# Antibody Fv replacements against a Microbacterium DUF3499 family protein

Target, a DUF3499 family protein from Microbacterium: MDGRLCSKVGCAREAVATITYDYGDQMAALGPLGIASHPHAHDLCSPHADRVSVPAGWLIVRHEALRA

Starting Fv, numbered sequentially along each chain: VH: EVQLVQSGAELKKPGESLKISCKASGYNIDNYPMVWVRQMPGEGLEWMGSIPFHFELVRYSLSFEGRVTFSVDKSTTTAYLQWSSLKVSDSAIYYCAREIQVGRTLYYFDPWGQGTLVTVSS VL: DIVMTQSPSSLSASVGDRVTITCRASQSVGNRLNWYQQKPGKAPKVLIYAASSLHSGIPSRFSGSGSGSHFTLTISSLQPEDFATYYCQEQSLSGYSTFGQGTKVEIK

Backbone model:
């Protein structure tokens, strides 16, 4: 797998996670790198994955957090 | 009323930097990414990429990656398109547009800004 | 990248004519195909999304059909305000998008 880069503006770090978000459901999911392709799927480096937030009223599901 | 109002026309020289703006109003910007589209003189539309206001997760067309920078300012509801060093070949009209999601995987662009004419000549 | 090819590149037609524009994708795009209209000096506006869904406020003389890799925009009875350039646009599942090269509809 070619090195995938963080999608955050101005970031060139290697990605370790993928966030997928859906405006209709107002939900985001953060999981391991390599989750299936989706138009609103973006790869994130570790610092940006750790700090990701969602808009007010949205839900976020974190795979690692749910298992922990 | 949903509006996208772009900054005025620019006349620049090769090698200069430029930052143009697209101010959004009339809707909740957290729910819609901003898209940039180029139209070279006498040519068709070219998708340049997208950036959501809240997430700031950029996606660039391969043709534009490394050549432009998108940014957003959520507090002023404004999106920006920026070049560090303009070329004559950057002469075009640049549109911003709001991305509307339909279902899970489809989206279209509505509305569009009025366009910003950028002319780069020596 | 997906290549979107429109035909014809231009056409001349009279008011009242039935006009058909086609758009072909180099790969299947399912129904992720939209149509836009652009008049000279103006920003584009969406006519059809999801191959066949008419956008709010667009006259019923506009219709879209097709799926996969072959799509058609039809204007059943051309009006004076319909002389414009028309673009198809696809959206990939990976979040990238491509426009066709455009079809210019001119008055005959």

All structures and effects come from comparing computer predictions of the interface, not from measurement.

## 1. VH Asn31 and His54

The first mutant changes VH asparagine 31 to leucine and VH histidine 54 to methionine. Asn31 only grazes the target, while His54 hydrogen-bonds to target Ser53 and packs against Ser53 through Pro55. Computed binding goes down, so the starting design remains the baseline. Neither new residue is placed reliably, which leaves the cause unclear.

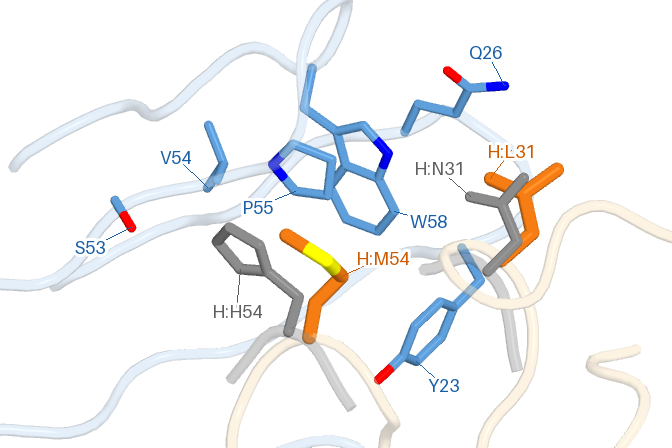
VH histidine 54 to methionine and asparagine 31 to leucine near target Tyr23 and Ser53, with old side chains gray, new ones orange and target residues blue. These views use one predicted model apiece and draw its polar contacts as dashes; only those that persist from model to model count as bonds in the text.

## 2. VH Pro52

Changing VH proline 52 to aspartate alters a residue in marginal contact with target Tyr21 and Tyr23. The replacement is predicted to strengthen binding and enters the baseline. Asp52 hydrogen-bonds to both tyrosines and packs against Tyr21, probably giving their hydroxyls an acceptor that the proline ring lacks.

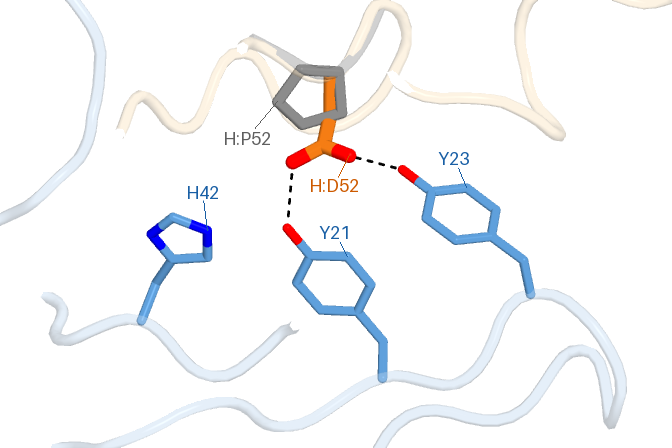
VH proline 52 to aspartate, with target Tyr21, Tyr23 and His42.

## 3. VH Asn31 and VL Leu93

VH asparagine 31 to serine is paired with VL leucine 93 to arginine. Asn31 is peripheral, whereas Leu93 rests against target Ser37 and shares a backbone hydrogen bond with target His38. Predicted binding is essentially unchanged, and the baseline stays. Arg93 keeps the backbone bond and trades packing for a hydrogen bond to Ser37, apparently an even exchange.

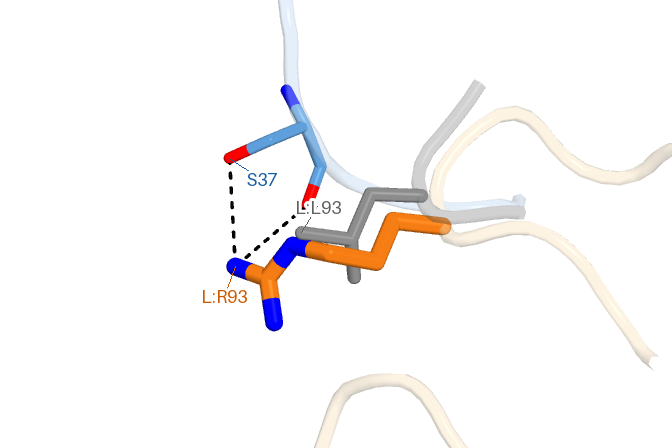
VL leucine 93 to arginine, beside target Ser37.

## 4. VH His54 and Val58

This mutant combines VH histidine 54 to serine with VH valine 58 to isoleucine. His54 hydrogen-bonds to target Ser53, and the Val58 backbone pairs with that of target Ser7. It scores far below the baseline. Ile58 preserves the pairing, but Ser54 retains only packing on target Pro55, so the lost Ser53 bonds are the likelier cause.

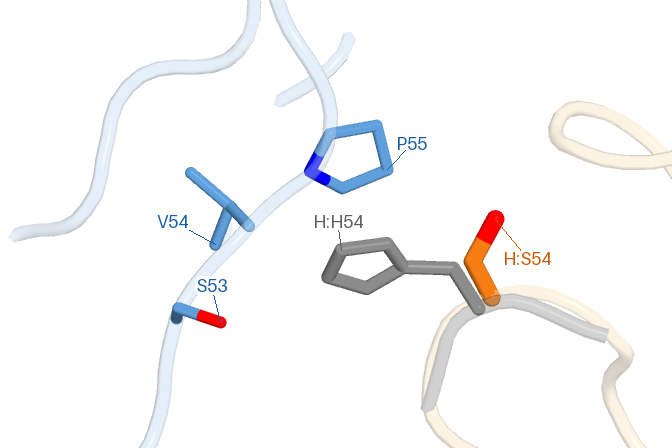
VH histidine 54 to serine, with target Ser53, Val54 and Pro55.

## 5. VH Leu57 and Tyr107

The replacements are VH leucine 57 to proline and VH tyrosine 107 to tryptophan. Leu57 sits among target Ser7, Lys8, Tyr21 and His42, and Tyr107 lies against target Pro39. The predicted effect is strongly negative. Trp107 still meets Pro39, but Pro57 loses Ser7 and Lys8, and VH Asp52 disengages from Tyr21. Proline may distort CDR-H2, although its effect is not isolated.

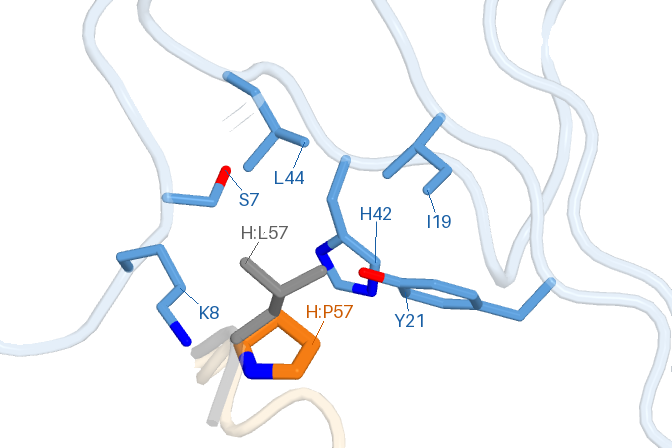
VH leucine 57 to proline, with target Ser7, Lys8, Tyr21 and His42.

## 6. VH Leu57

VH leucine 57 to glycine removes the side chain lying among target Ser7, Lys8, Tyr21 and His42. Predicted binding is reduced. Gly57 hardly reaches the target, and VH Asp52 loses its bond to Tyr21. A new salt bridge from VH Glu56 to Lys8 does not compensate, suggesting that this site needs filling.

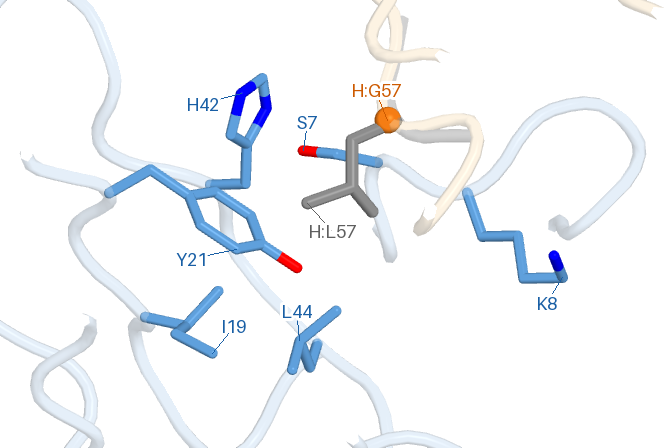
VH leucine 57 to glycine, with target Ser7, Lys8, Tyr21 and His42.

## 7. VH Tyr32 and VL Gly95

VH tyrosine 32 to aspartate accompanies VL glycine 95 to phenylalanine. The original residues just brush target Tyr23 and Pro39, respectively. Computed binding goes down sharply. Phe95 packs along target Ala36 through Pro39, but VH Glu99 loses its hydrogen bond to target His40, and VH Thr105 and VL Leu93 lose packing. The ring may displace its neighbours.

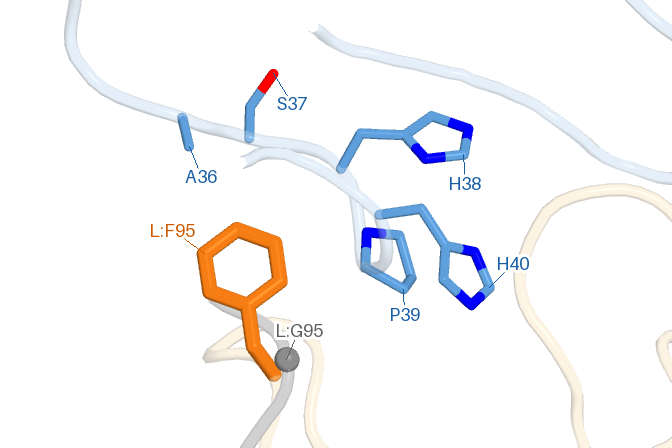
VL glycine 95 to phenylalanine, along target Ala36 through His40.

## 8. VL Gln91 and Leu93

Two CDR-L3 residues change: VL glutamine 91 to histidine and leucine 93 to serine. Gln91 has no stable contact, while Leu93 engages target Ser37 and His38. The pair is predicted to weaken binding. His91 only skims target Pro39, and Ser93 loses both the packing and the backbone bond, which plausibly explains the decline.

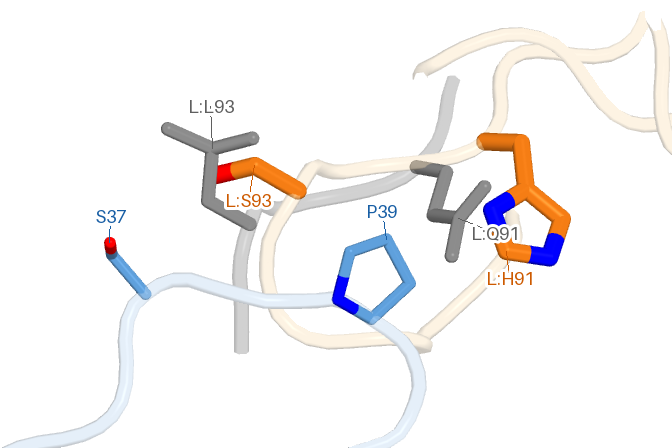
VL leucine 93 to serine and glutamine 91 to histidine, near target Ser37 and Pro39.

## 9. VH Pro33 and Leu57

This mutant takes VH proline 33 to phenylalanine and VH leucine 57 to glutamine. Pro33 packs against target Tyr23, and Leu57 fills the site by target Tyr21 and His42. Predicted binding is greatly reduced. Phe33 reaches more target rings and Gln57 hydrogen-bonds to target Ser7, yet VH Asp52 loses Tyr21. Crowding at 33 or polarity at 57 could be responsible.

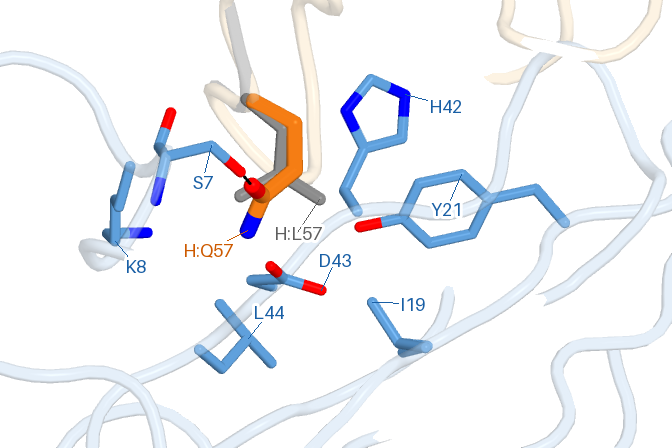
VH leucine 57 to glutamine, with target Ser7, Tyr21 and His42.

## 10. VH Pro33 and Leu57

The same residues, with the same starting contacts, change differently: VH proline 33 to alanine and leucine 57 to valine. The mutant scores above the baseline and replaces it. Ala33 adds a backbone hydrogen bond to target Tyr23, while Val57 keeps target Ser7, Tyr21 and His42. The backbone NH that proline lacks may explain the gain, though neither replacement is tested alone.

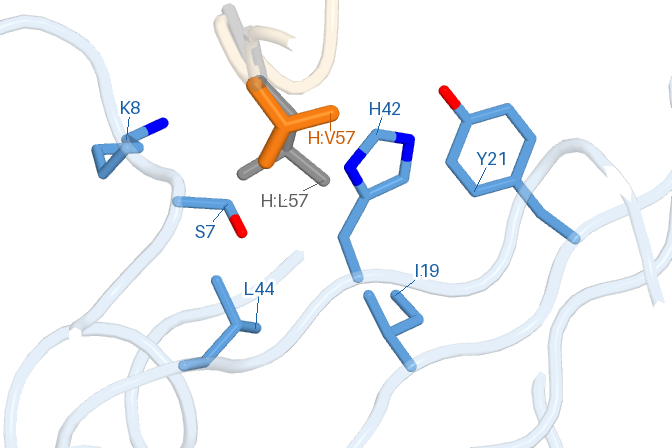
VH leucine 57 to valine, with target Ser7, Tyr21 and His42.

## 11. VH Ala33 and Val57

Next come VH alanine 33 to threonine and valine 57 to leucine. Ala33 bonds to target Tyr23, and Val57 touches target Ser7, Tyr21 and His42. The predicted effect is neutral, and neither is kept. Thr33 hydrogen-bonds to target Tyr23 and His40, and Leu57 regains target Lys8. Both sites seem to tolerate modest enlargement.

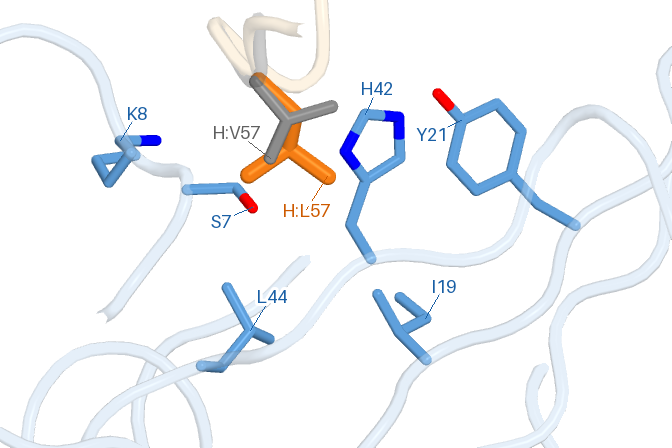
VH valine 57 to leucine, with target Lys8, Tyr21 and His42.

## 12. VH Val58

VH valine 58 to proline alters the residue whose backbone pairs with target Ser7. Computed binding falls steeply. Pro58 makes no lasting contact, and VH Ala33 also loses its bond to target Tyr23. Proline cannot donate a backbone hydrogen bond, so it probably breaks the strand-like pairing that positions CDR-H2.

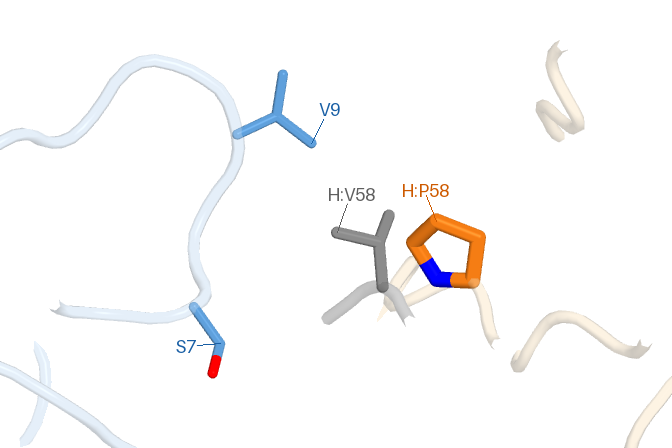
VH valine 58 to proline, near target Ser7 and Val9.

## 13. VH Ile51 and VL Gly95

VH isoleucine 51 to glutamate is combined with VL glycine 95 to phenylalanine. Ile51 packs against target Val9, and Gly95 grazes target Pro39. The combination scores far below the baseline. Glu51 loses Val9, Phe95 meets target His38 and Pro39, and VH Phe55 loses its backbone bond to target Lys8. Both Phe95 mutants fare poorly, which implicates bulk there without isolating it.

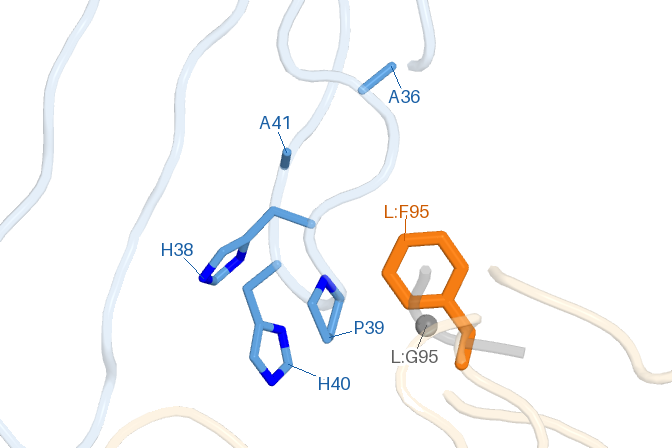
VL glycine 95 to phenylalanine, with target His38, Pro39 and His40.

## 14. VH Val57 and Tyr107

The mutant carries VH valine 57 to phenylalanine and VH tyrosine 107 to phenylalanine. Val57 contacts target Ser7, Tyr21 and His42, while Tyr107 covers target Pro39 and His40 and hydrogen-bonds to the latter. Computed binding stays about level, so the baseline stands. Phe57 additionally reaches target Lys8, Ile19 and Leu44, but hydrogen bonds lost at VH 107 and 33 may offset this.

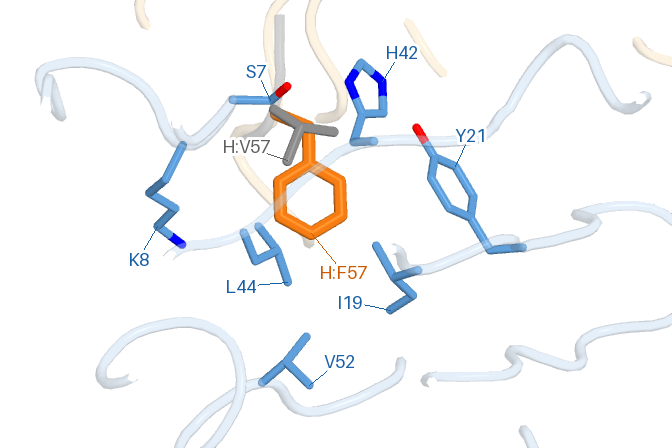
VH valine 57 to phenylalanine, with target Ile19, Tyr21, His42 and Leu44.

## 15. VH Tyr32 and Arg104

VH tyrosine 32 to threonine comes with VH arginine 104 to tyrosine. Tyr32 lightly contacts target Tyr23, and Arg104 skims target Asp22, His38 and Pro39. The predicted effect is positive, and both replacements join the baseline. Thr32 makes a backbone hydrogen bond to Tyr23, and Tyr104 makes one to His38 while packing against it. Together these appear to outweigh a lost bond from VH Tyr107 to target His40.

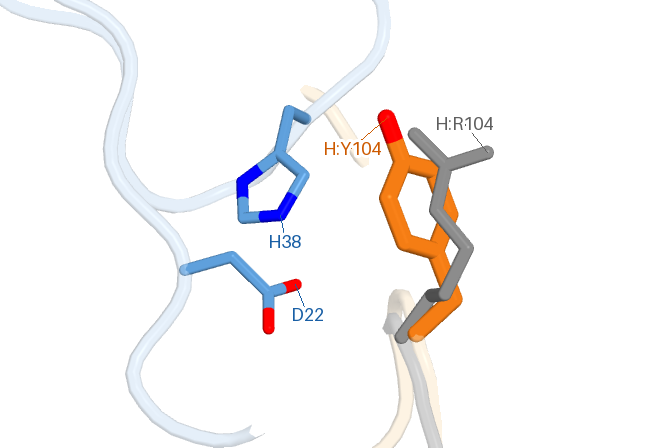
VH arginine 104 to tyrosine, with target Asp22 and His38.

## 16. VH Asn31 and VL Leu93

Here the replacements are VH asparagine 31 to glycine and VL leucine 93 to phenylalanine. Asn31 now hydrogen-bonds to target Gln26, and Leu93 still holds target Ser37 and His38. They are predicted to weaken binding substantially. Both new residues make only glancing contact, so losing the Gln26 bond, the His38 backbone bond or both is the likely cause.

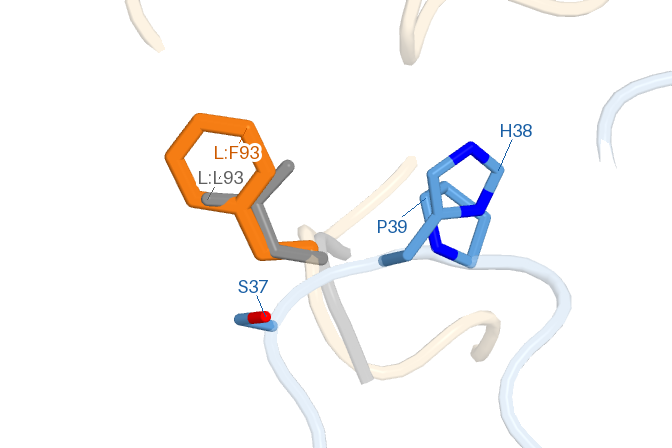
VL leucine 93 to phenylalanine, with target Ser37, His38 and Pro39.

## 17. VH Ala33 and His54

VH alanine 33 to proline is joined by VH histidine 54 to tyrosine. The old residues hydrogen-bond to target Tyr23 and Ser53, respectively. Predicted binding is much reduced. Tyr54 keeps its packing and a bond to Ser53, but VH 32 and 33 both lose their backbone bonds to Tyr23. Proline may disturb CDR-H1, though the larger ring at 54 could contribute.

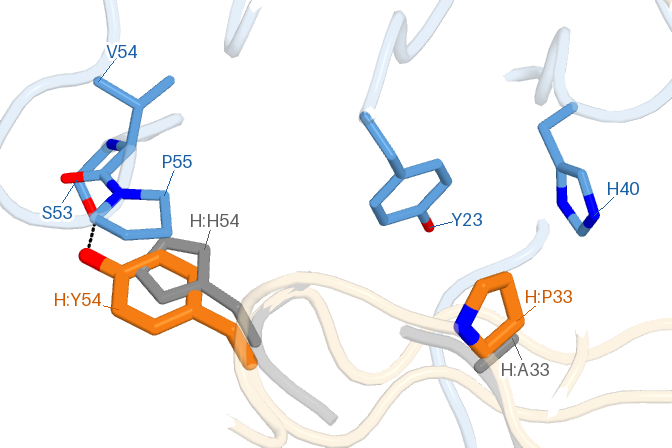
VH histidine 54 to tyrosine and alanine 33 to proline, with target Tyr23, His40 and Ser53.

## 18. VH Arg59

VH arginine 59 to histidine changes a residue that hydrogen-bonds to the backbone of target Pro39 and Ala41 and lies against target His42. The mutant scores below the baseline. His59 keeps only the His42 packing, presumably because it is too short to reach the carbonyls.

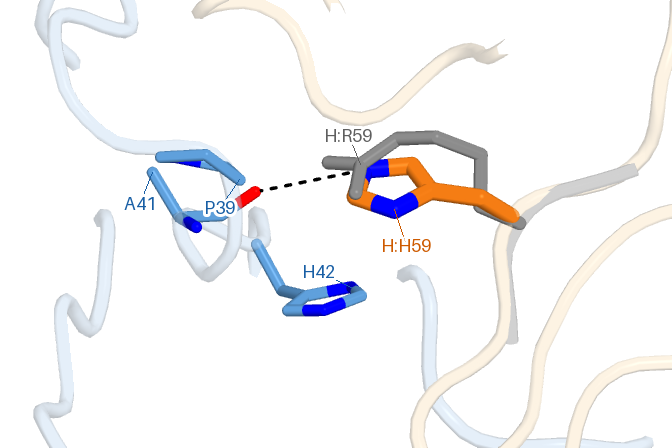
VH arginine 59 to histidine, with target Pro39, Ala41 and His42.

## Final design and interface preferences

Mutant 15 is the best design, with predicted binding far above that of the start. All its replacements lie in VH: tyrosine 32 to threonine, proline 33 to alanine, proline 52 to aspartate, leucine 57 to valine and arginine 104 to tyrosine.

Final Fv: VH: EVQLVQSGAELKKPGESLKISCKASGYNIDNTAMVWVRQMPGEGLEWMGSIDFHFEVVRYSLSFEGRVTFSVDKSTTTAYLQWSSLKVSDSAIYYCAREIQVGYTLYYFDPWGQGTLVTVSS VL: DIVMTQSPSSLSASVGDRVTITCRASQSVGNRLNWYQQKPGKAPKVLIYAASSLHSGIPSRFSGSGSGSHFTLTISSLQPEDFATYYCQEQSLSGYSTFGQGTKVEIK

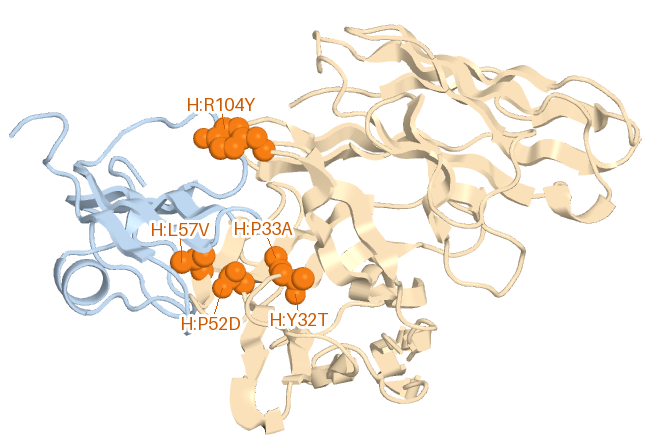
The final complex, with the target pale blue, the binder pale orange and side chains that differ from the start as orange spheres.

The predictions favor hydrogen-bond partners for target Tyr23: aspartate at VH 52 and the backbone of small residues at VH 32 and 33. They also favor a CDR-H2 backbone paired with target Ser7 through Val9, with VH Phe55 and a hydrophobic residue at VH 57 (valine, leucine or phenylalanine) against target Tyr21. Histidine at VH 54 suits target Ser53. Along target Ser37 through His42, the preferred partners are a long arginine at VH 59, tyrosine at VH 104 and a VL 93 residue that keeps its backbone bond, such as leucine or arginine.

Single replacements argue against glycine at VH 57, proline at VH 58 and histidine at VH 59. Paired ones argue less directly against proline or phenylalanine at VH 33, proline or glutamine at VH 57 and bulk at VL 95. Extra packing is not predicted to help when it costs existing hydrogen bonds.